# Antibody Fv design against a PIN-family toxin component

The starting design was an antibody Fv modelled against a putative PIN-family toxin component of a toxin-antitoxin system from a candidate division KSB1 bacterium.

Target sequence: MLTVVLDTNILVSALLTPQGESAAVLESARAHTLYLSQFILSETQRILHSDRIRKKYRYPDTAIDRHITDLTDSAELVELQAIASVCQDADDDAVLACAVEAQAEYLVTRNTKHFPRSYAGVTVITPSEFLALVRSY

Starting design: VH: QVQLKESGPDLVQPSQTLSLTCTVSGFSLTDYRVHWVRQPPGKGLEWVGTLRISGKTSYNSALKSRLSISRDTSKNQVFLKLSSLETEDTAMYYCTRGKFTPHIILVMDYWGQGTSVTVSS VL: DIQMTQTTSSLSASLGDRVTFSCRASQDISKNLNWYQQKPDGTVKLLIFYASSLQSGVPSRFSGSGSGTDYSLTIANLEQEDFATYFCQQWYNRRITFGSGTKLEIK

All structures and binding effects here are computed estimates that experiments would have to confirm. Numbering is sequential along each chain. Residues marked VH or VL are the binder's; all others are the target's.

VH R33, R52, I53 and S54 gathered around helical D73, while VH D31 formed a salt bridge with R66. In CDR-H3, VH F100 rested on T72 and VH I104 on L41. VL W91 and Y92 covered loop residues L77 and E79.

## 1. VL D28→Y/R94→I

VL D28 grazed E79 and Q81, and VL R94 grazed Y35, L77 and V78. For this binder, the pair was predicted to hinder binding. Neither replacement found a firm contact, and VH H103 lost its hydrogen bond to Q38, so the added hydrophobic surface apparently offered nothing in return.

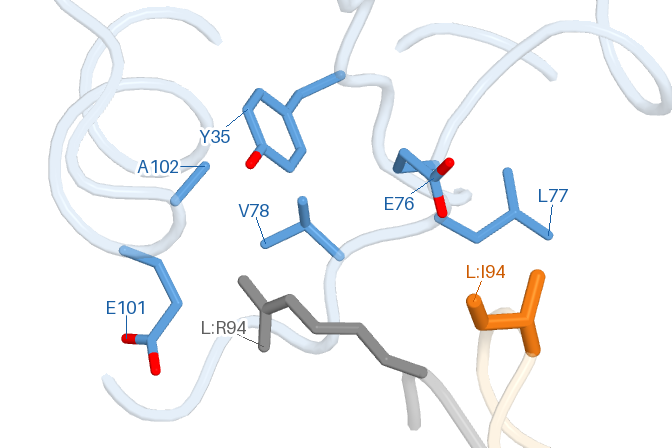
VL R94→I near target Y35, E76 and L77, with the old side chain gray, the new one orange and target residues blue. These views use one predicted model apiece and draw its polar contacts as dashes; the discussion ignores those that don't recur across predictions.

## 2. VH I104→V/VL R94→I

VH I104 lay against L41, while VL R94 was peripheral. All told, the variant was predicted to bind far more weakly. It could not be placed reliably on the target. Valine may reach L41 poorly, but VL R94→I also featured in the previous setback.

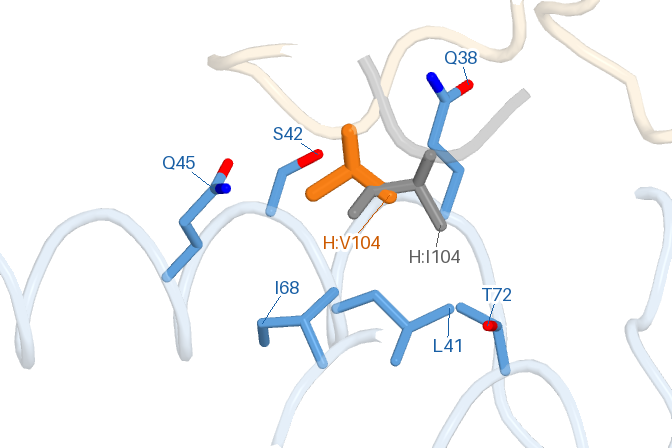
VH I104→V near target Q38, L41 and I68.

## 3. VH I53→M/VL Q27→D

VH I53 leaned on D73 and bonded to it through its backbone; VL Q27 hydrogen-bonded to Q81. Predicted affinity relative to the running best stayed about level. Methionine kept the D73 contacts and added T69, while aspartate let go of Q81. These changes may have cancelled, or both been minor.

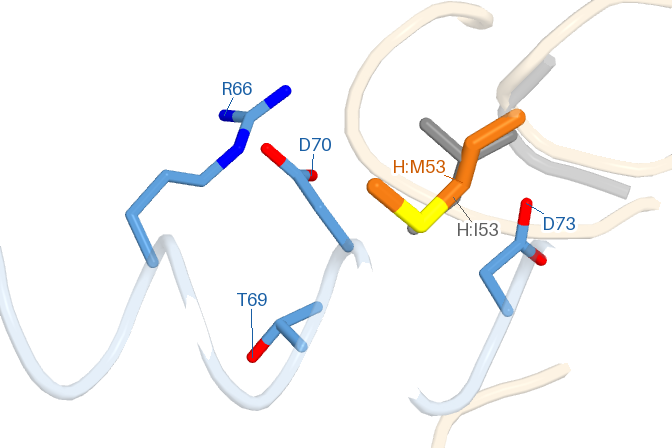
VH I53→M near target T69, D70 and D73.

## 4. VH R52→I/F100→D

VH R52 bonded to the D73 backbone and paired with E76, and VH F100 covered T72. The model's output was severely impaired binding. No dependable binding arrangement emerged. Trading a positive charge and an aromatic ring for isoleucine and an acid plausibly suited this acidic patch badly.

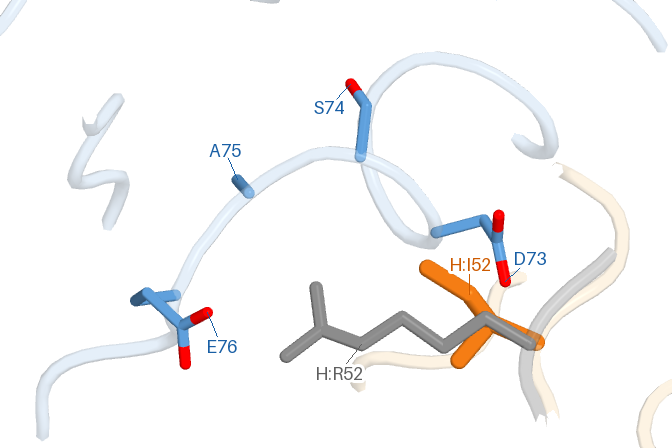
VH R52→I, overlaid on the earlier pose, near target D73 and E76.

## 5. VH R52→K/VL Y92→N

VH R52 linked D73 and E76, while VL Y92 lay against E79. Under these substitutions, the predicted interface became weaker. Lysine only brushed D73, asparagine had no steady partner, and the VH R33 bond to the D73 backbone and VH H103 bond to Q38 disappeared. Keeping the charge apparently did not preserve arginine's network.

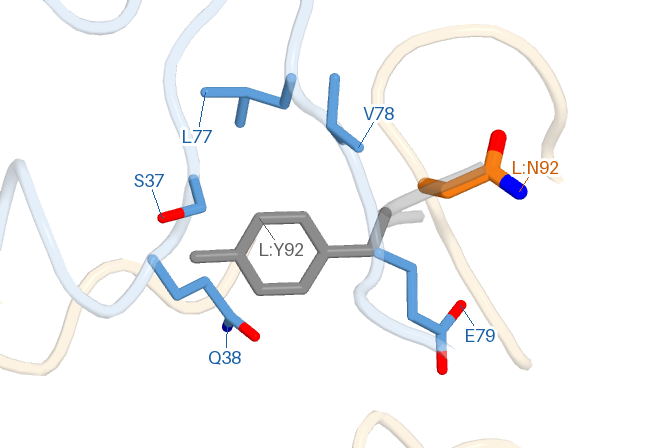
VL Y92→N near target Q38, L77 and E79.

## 6. VH R33→W/R52→K

Both arginines bonded to the D73 backbone, with VH R33 also salt-bridging D73 and VH R52 pairing with E76. Checked in silico, this looked like a major downgrade. The binding mode was unresolved. Bulky tryptophan may have crowded D73 just as both arginines were withdrawn.

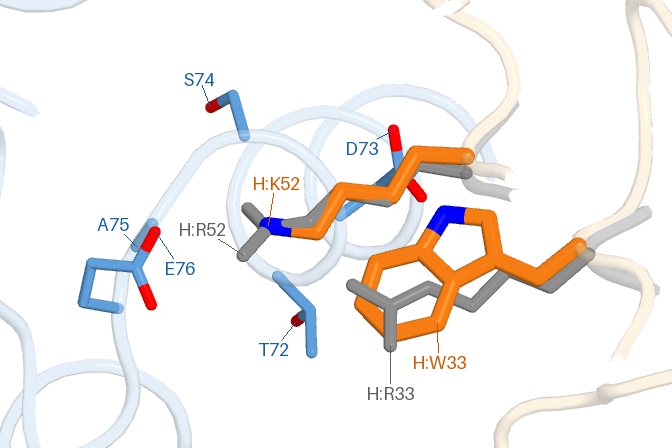
VH R33→W/R52→K, overlaid on the earlier pose, near target D73 and E76.

## 7. VH S54→R/I104→Y

VH S54 made a backbone hydrogen bond to D73, and VH I104 touched L41. For this binder, the pair was predicted to help binding greatly, and it became the running best.

Tyrosine lay across Q38 and L41 and hydrogen-bonded to Q45 and the S42 backbone. Its ring and hydroxyl probably suited this partly hydrophobic, partly polar helix face. Arginine reached E27 for a salt bridge and leaned on R30 despite their like charges. Either substitution could have driven the gain.

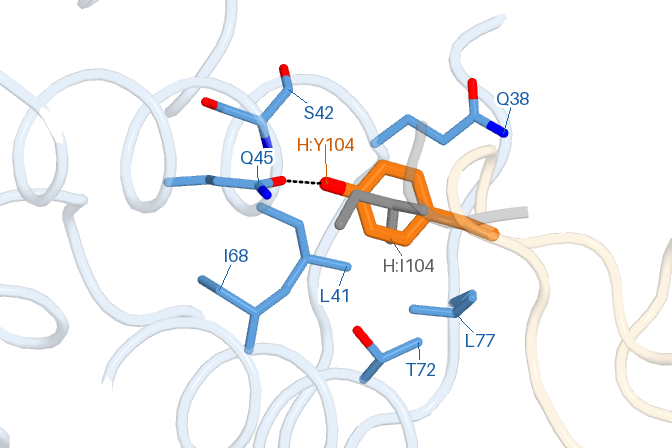
VH I104→Y near target Q38, L41, S42 and Q45.

## 8. VH R54→P/Y104→G

VH R54 contacted E27 and R30, and VH Y104 spanned the face from Q38 to Q45. All told, the variant was expected to bind much more weakly. No credible pose was found. Both side chains' contacts were forfeited, and rigid proline and flexible glycine may also have disturbed their loops.

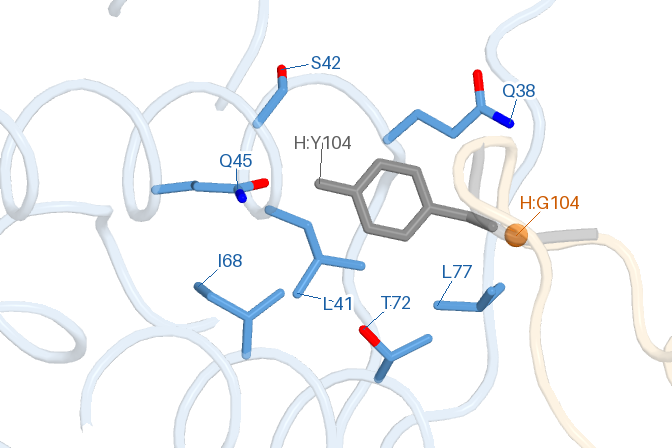
VH Y104→G, overlaid on the earlier pose, near target Q38, L41 and Q45.

## 9. VH R54→T/VL Y92→F

VH R54 paired with E27, while VL Y92 touched E79 and hydrogen-bonded to Q81. Predicted affinity fell sharply relative to the running best. The pose shifted, putting threonine against D73 and S74 and phenylalanine against Q38 and E79. VH R33 and R52 lost bonds to the target backbone, suggesting that the new packing could not replace the polar contacts.

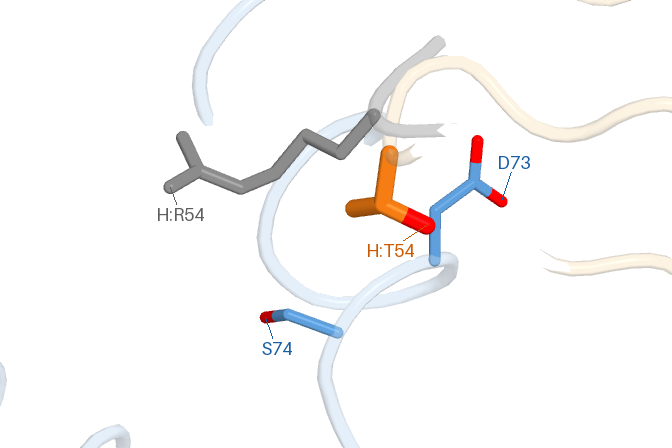
VH R54→T near target D73 and S74, with the old binder overlaid on the new pose.

## 10. VH R33→L/K56→R

VH R33 held D73, and VH K56 bonded to the H32 backbone. The model indicated essentially unaltered binding. In a shifted pose, leucine settled on T69, the new arginine found no stable partner, and VH R52 switched its salt bridge from E76 to D73. That switch may have compensated for losing VH R33.

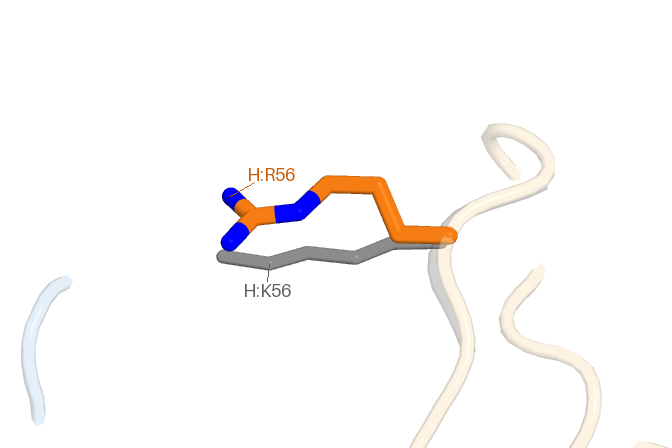
VH K56→R, with the old binder overlaid on the new pose and no target residue near enough to draw.

## 11. VH I53→Y/VL R94→H

VH I53 sat on D73, and VL R94 now lay against Y35 and E76. Under these substitutions, the modelled interface became far weaker. Tyrosine nevertheless bonded to T69 and D70, and histidine to the T72 and A75 backbones. VH R33 and R52 each lost a bond to the target backbone, but the contacts do not explain so large a drop.

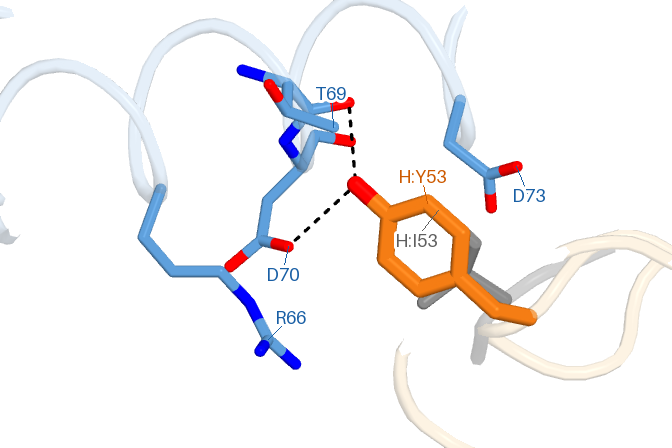
VH I53→Y near target T69, D70 and D73.

## 12. VH R54→A/Y104→R

VH R54 reached E27 and R30, while VH Y104 covered Q38 and L41. Checked in silico, the candidate looked like a downgrade. Arginine took over much of tyrosine's role, bonding to Q38, S42 and Q45, but alanine scarcely reached D73. The lost VH R54 contacts, the missing ring, or both could have been responsible.

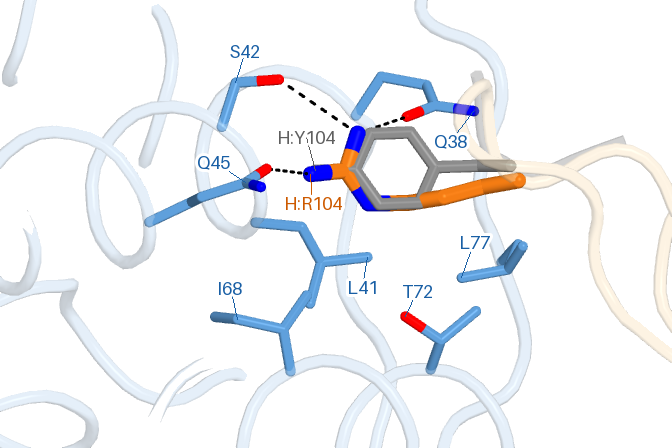
VH Y104→R near target Q38, L41, S42 and Q45.

## 13. VH R52→G/VL Y92→H

VH R52 bonded to the backbone from D73 to A75 and paired with E76; VL Y92 contacted E79 and Q81. For this binder, the pair was predicted to help binding, and it became the running best.

Glycine made almost no contact, while histidine hydrogen-bonded to E79. The pose shifted, bringing VH Y32 onto D65 and VH R33 onto T69, and separating VH R54 from E27. Removing the side chain may have allowed a reseating that isoleucine and lysine did not, although every VH R52 substitution came with a second change.

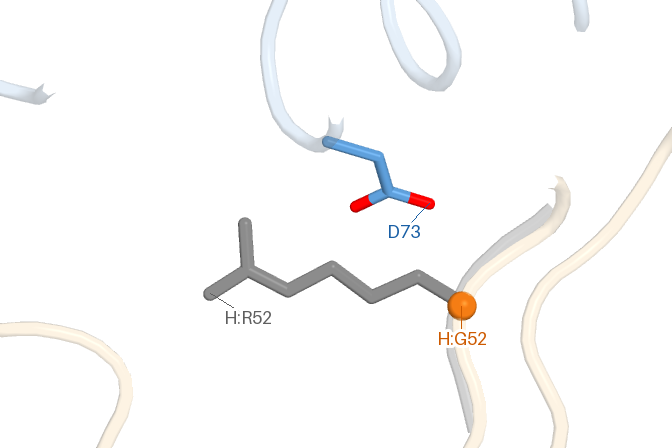
VH R52→G near target D73, with the old binder overlaid on the new pose.

## 14. VH D31→L/F100→I

VH D31 paired with R66, while VH F100 covered I68, T69 and T72 and bonded to Q45 through its backbone. All told, the variant was predicted to bind more weakly. Leucine touched R66 without a salt bridge, isoleucine missed I68 and Q45, and VH Y32 left D65. Reduced charge pairing and helix coverage probably outweighed the contacts gained elsewhere.

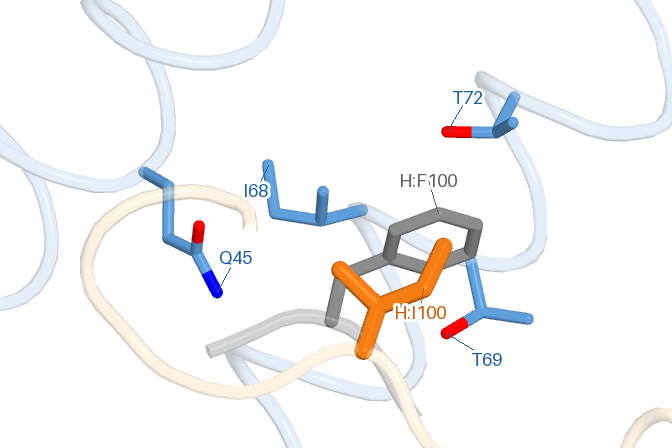
VH F100→I near target Q45, I68, T69 and T72.

## 15. VH Y32→D/R33→K

VH Y32 lay against D65 and hydrogen-bonded to it, while VH R33 contacted T69 and D73. Predicted affinity dropped steeply relative to the running best. Lysine kept both contacts, but aspartate had no lasting partner, and VH F100 lost its Q45 bond. Replacing tyrosine with an acid near D65 was the likelier cause, despite a new VH K99 salt bridge there.

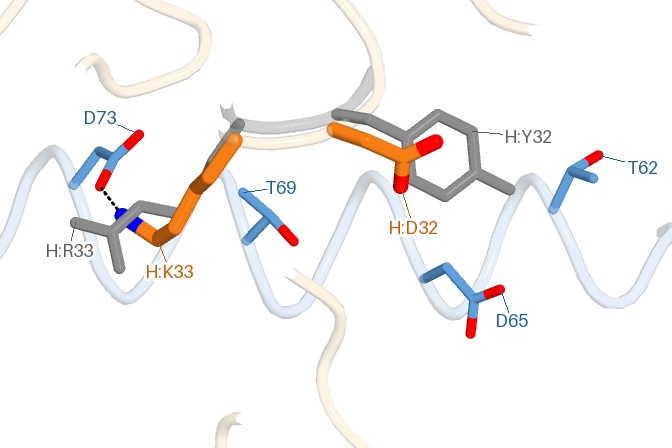
VH Y32→D/R33→K near target D65, T69 and D73.

## What the predictions favor

The overall best was candidate 13, carrying VH R52→G/S54→R/I104→Y and VL Y92→H. It had a confidently modelled interface and far better predicted binding than the start.

Final design: VH: QVQLKESGPDLVQPSQTLSLTCTVSGFSLTDYRVHWVRQPPGKGLEWVGTLGIRGKTSYNSALKSRLSISRDTSKNQVFLKLSSLETEDTAMYYCTRGKFTPHYILVMDYWGQGTSVTVSS VL: DIQMTQTTSSLSASLGDRVTFSCRASQDISKNLNWYQQKPDGTVKLLIFYASSLQSGVPSRFSGSGSGTDYSLTIANLEQEDFATYFCQQWHNRRITFGSGTKLEIK

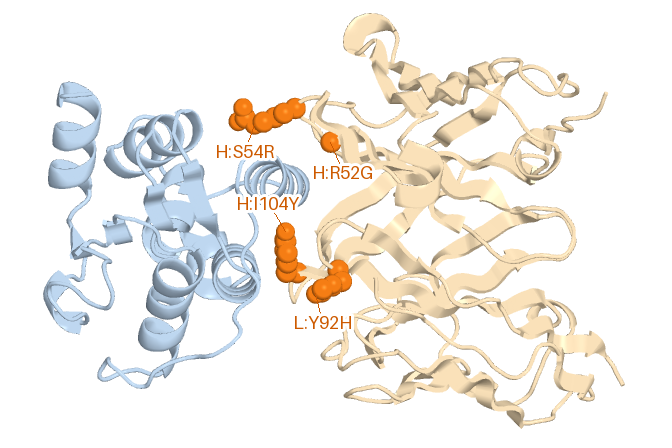
The final complex, with the target pale blue, the binder pale orange and side chains differing from the start as orange spheres.

The predictions favored aromatics at VH 100 and 104, covering L41, I68, T69 and T72 while the CDR-H3 backbone bonded to Q45. Along the D65–D73 helix, they favored complementary partners: VH Y32 for D65, VH D31 for R66, VH R54 for D70 and VH R33 for D73, though the last was replaceable in an earlier pose. VH 53 suited an aliphatic side chain, and glycine at VH 52 accompanied the best fit. At the target's loop, VL W91 and R94 covered L77, and VL H92 supplied a polar partner for E79.

Because substitutions came in pairs, individual effects remained inferences. The predictions argued against acids at VH 32 or 100, shrinking VH 54 or 104, bulky aromatics at VH 33 or 53, and replacing VL R94.